# Designing a minibinder against NuoE

The target is NuoE, a subunit of NADH-quinone oxidoreductase from Actinomycetota; the sequence may cover just one domain. The site spans helical and loop residues near its N-terminus, along with loops and a strand from later in the chain.

Target sequence: MKLFDPVIARLREGYGMVEALHTTQEIFGYLPRKALENIADELTLPFSRVYGVATFYNQFRLKPVGKYIIDVCMGTACHVAGAPLIVEAFTQELGIPVGETTEDQLFTLQTVNCVGACALAPVVRVGDEETYGRLTPNNARKLVRQLRKREEA

Starting binder, 64 residues: WNREDVEFMARYIKKIKRLAKKDKRVRNLFYDYRYAMRRGNVKLSKRLRKALIKQLRRYGIKVD

Co-folded model of the target and the binder:
């Protein structure tokens, strides 16, 4: 059985290309190039057509993501409260710029628009469910170190 | 990536994500599992898959 057969089975069941892309991202955290190639082959479409759909919808991640996706809110309230300094602290502590993933694939650093917790500005989310507010550069660096310690346990 | 892990995730991903929203233990296992899968650590991913199956069964979800 080929690695991406479970995604291809969804296409064979009548699911559309966008739904197959969603399923792929849910399983892998992003859209591996090989998955896109297999989807294109199954649908008898050029790779560029599938890639174009994947890039058109901004919810799809085309690069590998880390175990912990750190989303720094850059909405107006968070920006005024110092979110750019929080981003700088994360880039320094992680050794990567915004939009990148650490070499060990543990962390991905991103910025996002408002996350719905502006009263807690500056806000960062880790994964889909963890929200940390009232960040300073120091406690942003501490957050990274705490997550790294979790990996050592 | 391991084919057994991809198949398991494809079958149960919706239920896993639903539980991960409300249960930190399921959420951490899910993140650990996906990370182990990505790194190709088959022994660890198999152990984490078994732990996830236990959590799914505790919530009454049938896992073959």

All structures and outcomes here are computed, and none has been confirmed by experiment. Each round makes replacements in the running best, initially the starting binder. Residues belong to the binder unless marked as the target's.

## 1. Positions 2 and 30

Q: N2 grazes target L3, and F30 grazes target E26. Are N to F at position 2 and F to H at position 30 deleterious to predicted binding?

A: Yes, so both are dropped. H30 hydrogen-bonds to target E129, but F2 finds no steady partner, and W1, R3 and R34 each lose a packing contact. Those losses may outweigh the polar gains.

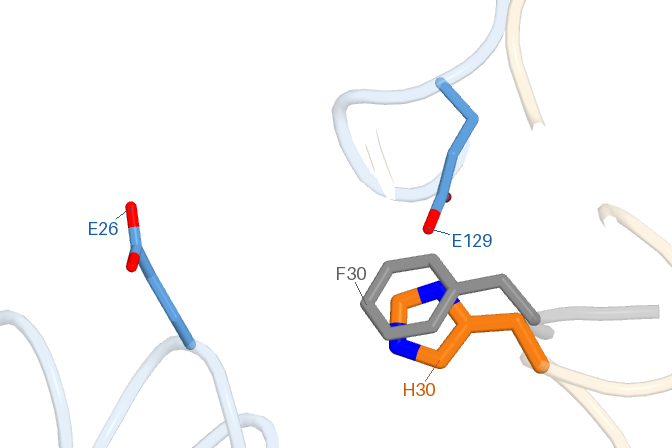
F to H at position 30 near target E26 and E129, with the old side chain gray, the new one orange and target residues blue. Only one of the repeated predictions is pictured each time, with dashes for its possible hydrogen bonds; some don't hold up in repeat predictions, and the text doesn't count them.

## 2. Positions 17 and 38

Q: K17 forms a salt bridge with target E26; R38 bonds to target V65's backbone and lies against Q105. After K to L at position 17 and R to L at position 38, which is predicted to bind more tightly, variant or running best?

A: The variant, which becomes the running best. The binder shifts: L17 rests on target E26, L38 meets target F28 and Y30, and W1 reaches target P32 and K34. Covering the aromatic patch with leucine plausibly repays the lost polar bonds.

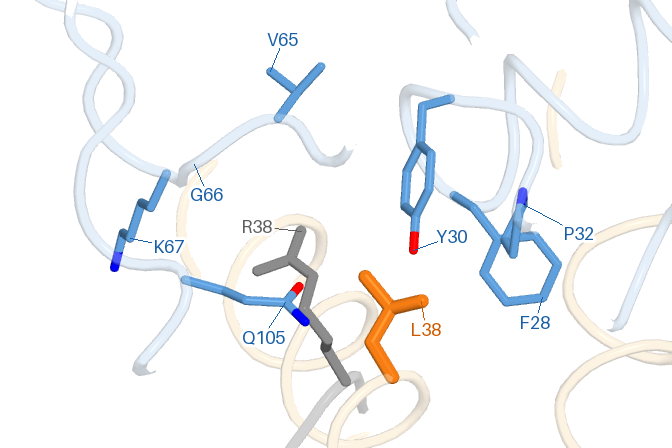
R to L at position 38, with target F28, Y30, V65 and Q105.

## 3. Positions 7, 34 and 38

Q: E7 has no steady contact, R34 bonds to the backbone of target E26 and I27, and L38 covers target F28 and Y30. Up, down, or flat: predicted binding after E to R at position 7, R to N at 34 and L to S at 38?

A: Sharply down, and the variant is discarded. No reliable pose emerges, perhaps because two shorter side chains leave target F28 uncovered.

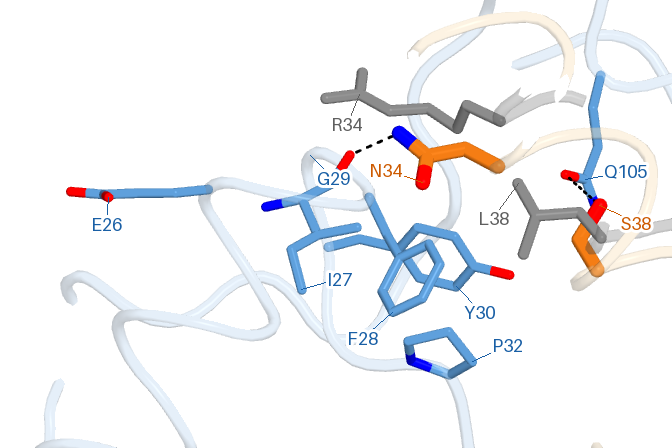
R to N at position 34 and L to S at 38, with target E26, I27, F28 and Y30.

## 4. Positions 1 and 37

Q: W1 lies against target F28, P32, K34 and A35, and M37 against target F28. Are W to S at position 1 and M to Y at position 37 enhancing, neutral, or detrimental to predicted affinity?

A: Strongly detrimental, and neither is kept. The binder's placement becomes uncertain. Serine cannot supply tryptophan's broad surface, and tyrosine may also crowd the patch.

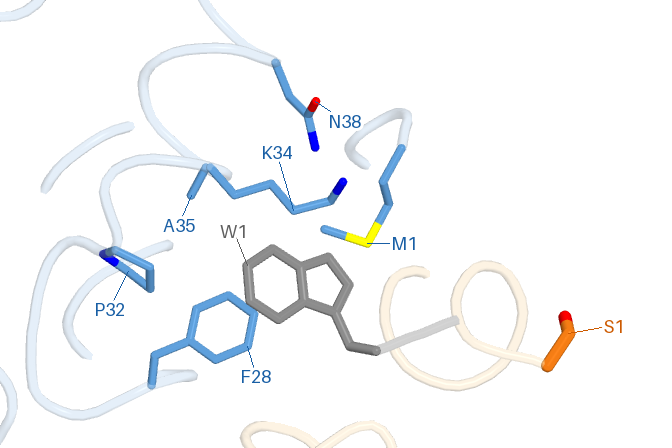
W to S at position 1, overlaid on the earlier pose, with target F28, P32, K34 and A35.

## 5. Positions 6, 32 and 39

Q: V6 brushes target L3, I27 and F28, D32 pairs with target K67, and R39 bonds to target D104's backbone. Do V to I at position 6, D to Q at 32 and R to N at 39 harm predicted binding?

A: Yes, severely, so the running best stays. No pose is dependable. Removing the charge facing target K67 is one possible cause.

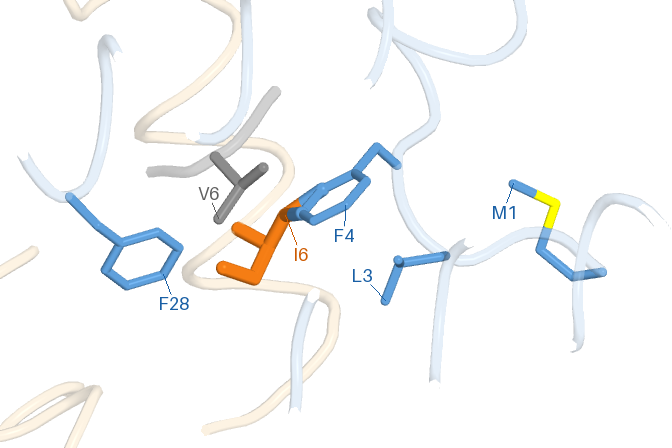
V to I at position 6, with target L3, F4 and F28.

## 6. Positions 30 and 38

Q: F30 skims target E26 and I27, while L38 covers target F28 and Y30. With F to Y at position 30 and L to N at position 38, is the variant or the running best expected to bind more tightly?

A: Neither; they look equivalent, and the running best stays. In a shifted pose, Y30 bonds to target E26's backbone and N38 to target F28's, while R34 loses its backbone bonds. Gains and losses may cancel.

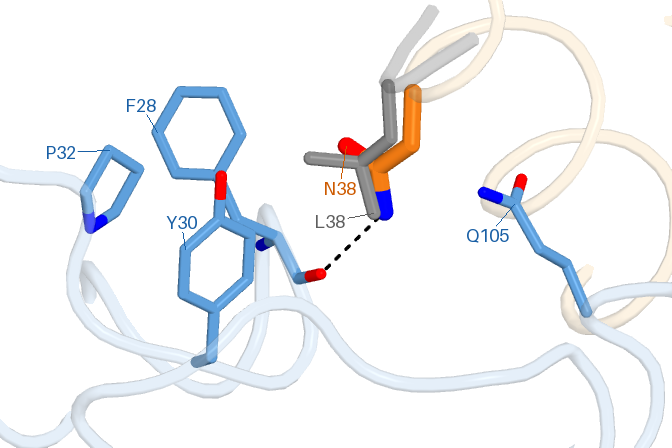
L to N at position 38, with target F28, Y30 and P32.

## 7. Positions 34 and 39

Q: R34 bonds to the backbone of target E26 and I27, and R39 to that of target D104. Does predicted binding go up, down, or stay flat after R to Y at position 34 and R to K at 39?

A: Far down, and both are dropped. No trustworthy pose forms. Neither newcomer has arginine's several hydrogen-bond donors, which may matter here.

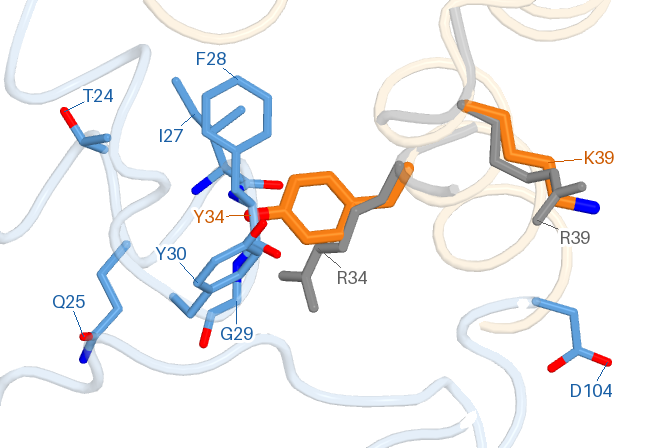
R to Y at position 34 and R to K at 39, overlaid on the earlier pose, with target I27, F28 and D104.

## 8. Positions 9, 14 and 35

Q: M9 touches target I27, K14 pairs with target E26, and Y35 lies along the target's V65–K67 backbone. Classify the predicted effect of M to K at position 9, K to E at 14 and Y to K at 35: enhancing, neutral, or detrimental?

A: Highly detrimental; none is kept, and the pose is unresolved. Each could hurt, by placing a charge against target I27, an acid near target E26 or a base near target K67.

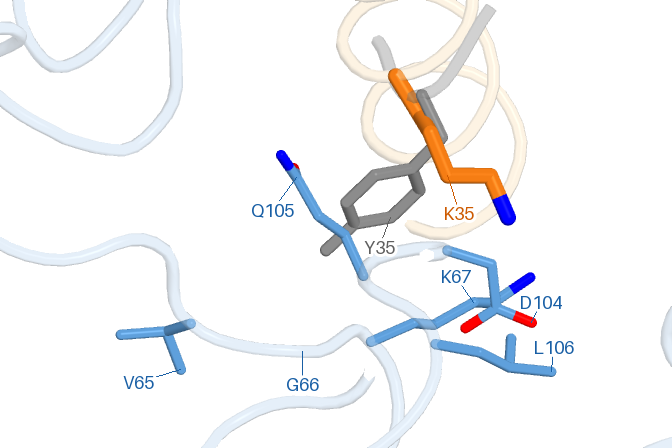
Y to K at position 35, with target V65, G66 and K67.

## 9. Positions 30, 34 and 35

Q: F30 skims target E26 and I27, R34 bonds to their backbone, and Y35 lies on target G66 and K67. Are F to N at position 30, R to K at 34 and Y to S at 35 predicted to be deleterious?

A: Yes, greatly, and they are discarded. Without a credible pose, one can only suspect that the binder's second helix gives up too much contact surface.

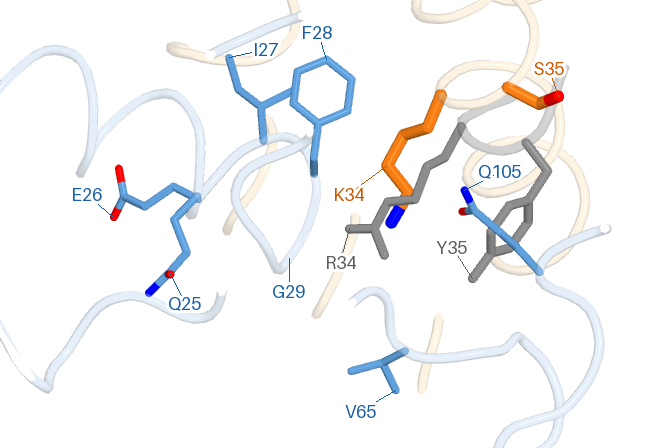
R to K at position 34 and Y to S at 35, with target E26, I27, F28 and V65.

## 10. Positions 28 and 44

Q: Neither N28 nor L44 steadily touches the target. After N to R at position 28 and L to K at position 44, which is predicted to bind more tightly, variant or running best?

A: The variant, which is carried forward. R28 sits near the like-charged target R150, and K44 grazes target E151. V6 and A10 gain packing, while R34 and Y35 lose backbone bonds. These contacts do not clearly explain the gain, though nearby target acids may favor added positive charge.

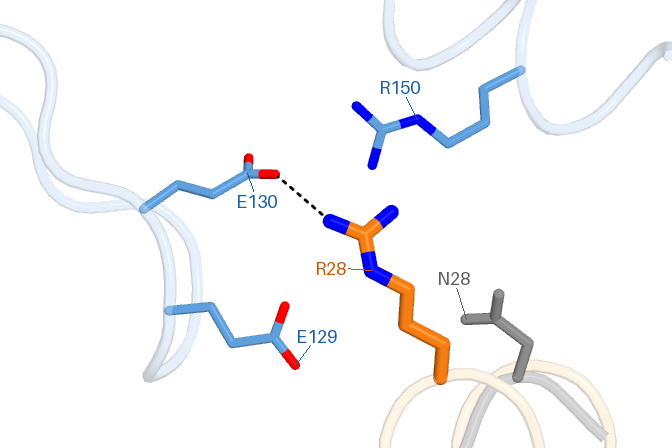
N to R at position 28, with target E129, E130 and R150.

## 11. Positions 27, 31 and 39

Q: R27 pairs with target E129, Y31 brushes target K67, D128 and E129, and R39 rests on target D104. Up, down, or flat: predicted binding after R to K at position 27, Y to W at 31 and R to H at 39?

A: Steeply down, so all are dropped. K27 keeps the salt bridge, H39 meets target Q105, and W31 lies on target K67 as Y35 loses that contact. The larger ring may displace a useful neighbor.

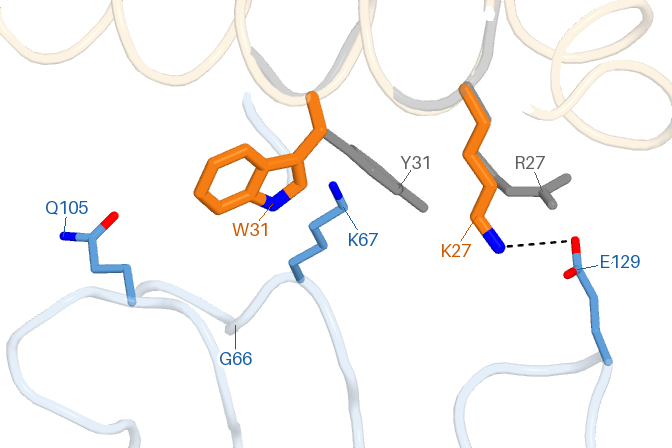
Y to W at position 31 and R to K at 27, with the old binder overlaid on the new pose near target K67 and E129.

## 12. Positions 1, 14 and 39

Q: W1 contacts target L3, F4, F28, P32 and K34; K14 sits near target R10; R39 rests on target D104. Are W to P at position 1, K to R at 14 and R to T at 39 enhancing, neutral, or detrimental to modelled affinity?

A: Detrimental, and none is kept. R14 gains a salt bridge with target E19, but P1 only grazes target F28, and T39 target D104. Losing tryptophan's packing is the likeliest cost.

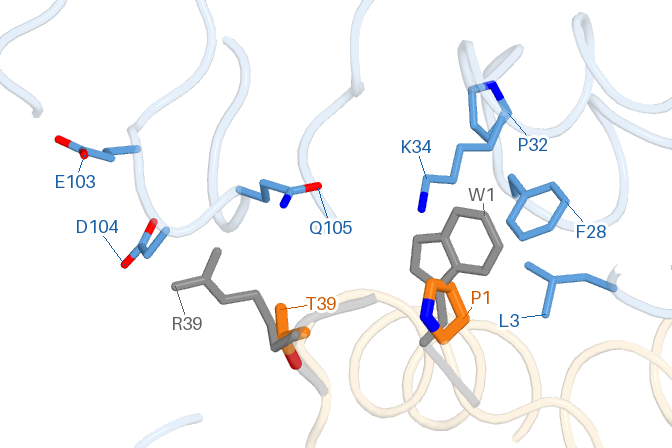
W to P at position 1 and R to T at 39, with target F28, P32, K34 and D104.

## 13. Positions 3 and 7

Q: R3 pairs with target D5, while E7 sits near that acid and touches target P6. Are R to P at position 3 and E to R at position 7 deleterious to predicted binding?

A: No, they are neutral, and the running best stays. P3 has no steady contact, and R7 meets target M1. Losing an attraction and a repulsion together may even out.

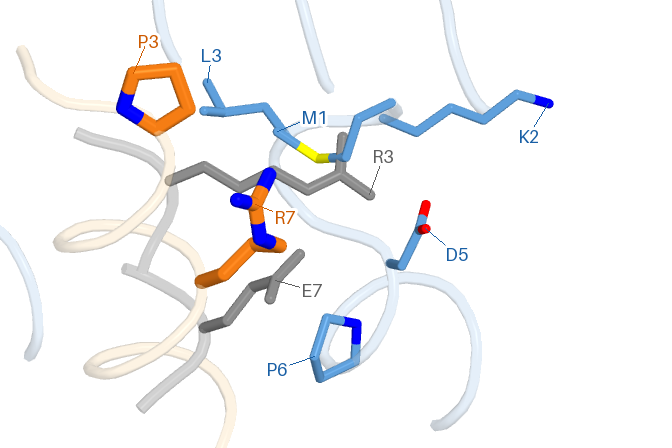
E to R at position 7 and R to P at 3, with target M1, D5 and P6.

## 14. Positions 14, 31 and 42

Q: K14 sits near target R10, Y31 brushes target K67, D128 and E129, and V42 has no steady contact. With K to R at position 14, Y to L at 31 and V to D at 42, is the variant or the running best the tighter predicted binder?

A: The variant, which takes over. R14 pairs with target E19, L31 grazes target K67, and D42 makes no steady contact. The salt bridge also appears in round 12; it may pay off here because W1 remains, although no replacement is isolated.

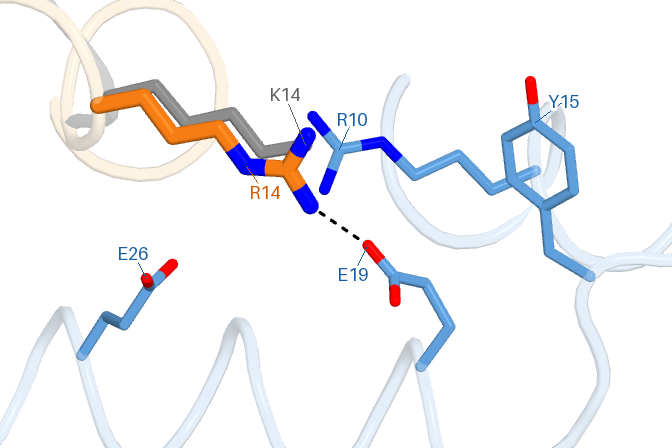
K to R at position 14, with target R10, E19 and E26.

## 15. Positions 30, 33 and 43

Q: F30 skims target E26 and I27; Y33 and K43 have no steady partners. Up, down, or flat: predicted binding after F to Y at position 30, Y to L at 33 and K to R at 43?

A: Up, and all three are kept. Y30 takes over R34's bonds to the backbone of target E26 and I27, while L33 and R43 remain off the interface. The added hydroxyl may help, and its benefit could be masked in round 6 by the accompanying loss of L38.

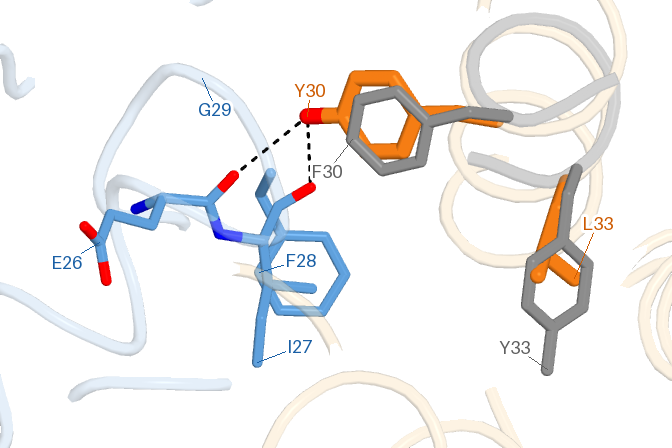
F to Y at position 30 and Y to L at 33, with target E26, I27 and F28.

## 16. Positions 7, 14 and 34

Q: E7 brushes target F4 and P6, R14 pairs with target E19 and E26, and R34 lies on target F28. Classify the predicted effect of E to W at position 7, R to K at 14 and R to D at 34: enhancing, neutral, or detrimental?

A: Very detrimental, so they are dropped. The pose is again unreliable. A short acid probably suits neither target F28's ring nor the neighboring backbone oxygens.

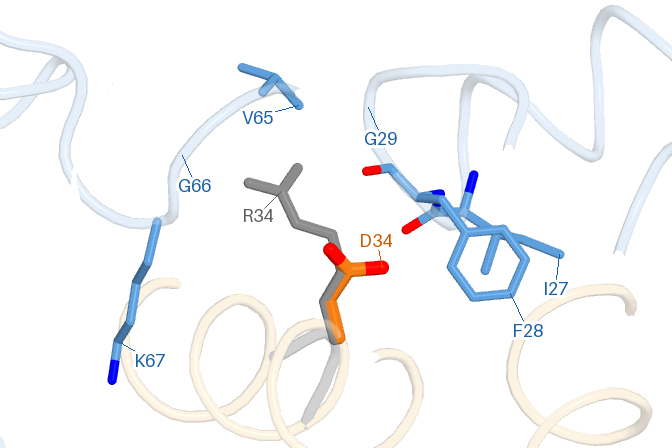
R to D at position 34, overlaid on the earlier pose, with target I27, F28 and G29.

## 17. Positions 3, 7 and 39

Q: R3 grazes target L3, E7 brushes target F4 and P6, and R39 rests on target D104. Do R to P at position 3, E to R at 7 and R to T at 39 harm predicted binding?

A: No, they are neutral, and the running best stays. P3 and T39 lightly touch the same partners, and R7 meets target D5. These positions appear tolerant, which points toward W1 as the costly loss in round 12.

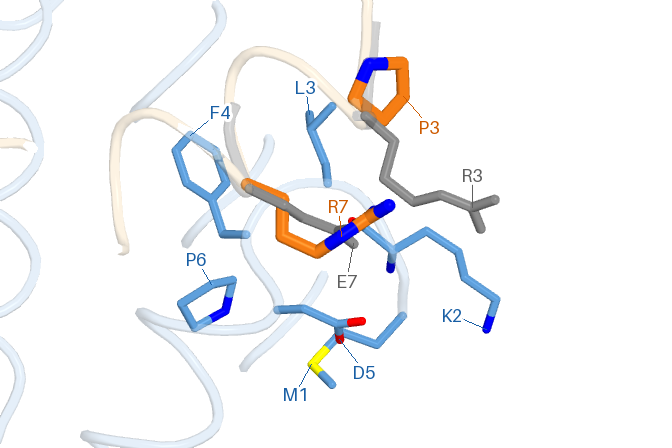
E to R at position 7 and R to P at 3, with target L3, D5 and P6.

## 18. Positions 1 and 7

Q: W1 covers target F28, P32, K34 and A35, and E7 brushes target F4 and P6. After W to P at position 1 and E to L at position 7, which is expected to bind more tightly, variant or running best?

A: The running best, which stays. P1 packs only against target L3, and L7 has no steady partner. Proline again seems too small to stand in for tryptophan.

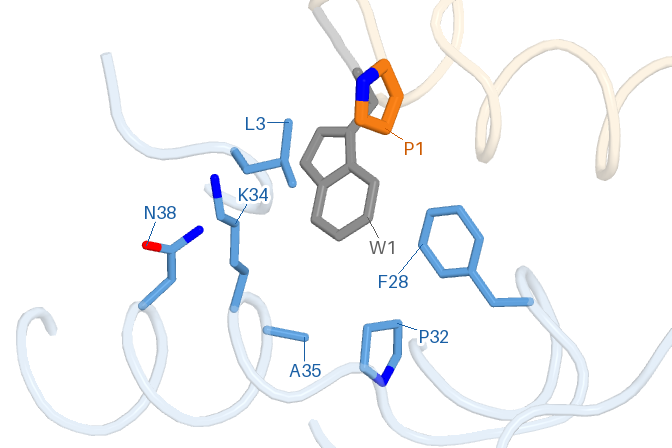
W to P at position 1, with target L3, F28, P32, K34 and A35.

## 19. Positions 17, 38 and 50

Q: L17 rests on target E26, L38 covers target F28 and Y30, and K50 has no steady contact. Up, down, or flat: predicted binding after L to R at position 17, L to R at 38 and K to E at 50?

A: Far down, and none is kept. R17 pairs with target E26 as R14 loses that bridge. R38 bonds to the backbone of target F28 and V65, and W1 leaves target K34 and A35. As round 2 suggests, leucine packing may be worth more than these polar bonds.

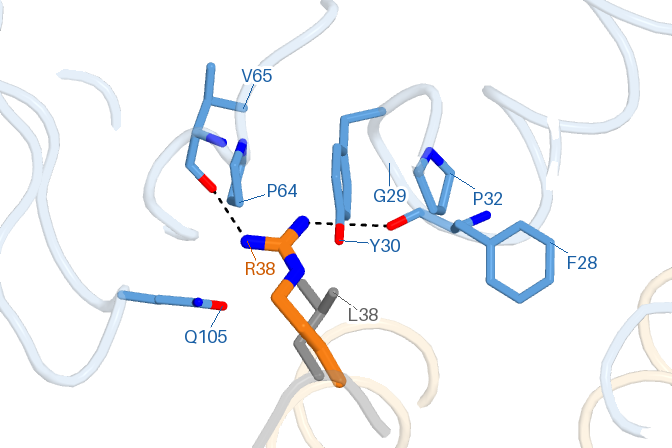
L to R at position 38, with target F28, Y30, V65 and Q105.

## What the predictions favor

The best design comes from round 15 and includes the replacements of rounds 2, 10 and 14. It has a confidently modelled interface and is predicted to bind far better than the start.

Final binder: WNREDVEFMARYIRKILRLAKKDKRVRRLYLDLRYAMLRGNDRKSKRLRKALIKQLRRYGIKVD

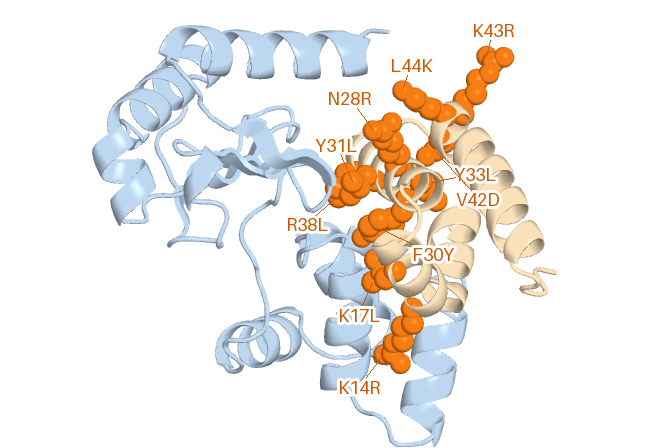
The final complex, with the target pale blue, the binder pale orange and side chains that differ from the start as orange spheres.

The predictions favor broad packing around target F28, supplied by W1, R34, M37 and L38, with nonpolar M9, I13 and L17 against target E26 and I27. Tyrosines suit positions 30 and 35, where they bond to the target backbone, and Y35 joins L31 against target K67.

Complementary charges border this packing: R14 with target E19 and E26, R27 with target E129, R28 with target E130, and D32 with target K67. Positions 3, 7 and 39 accept some variation.

The predictions argue against shrinking W1, replacing R34 or Y35, and putting long basic side chains at both 17 and 38. Since replacements always come in groups, each single-position preference remains an inference.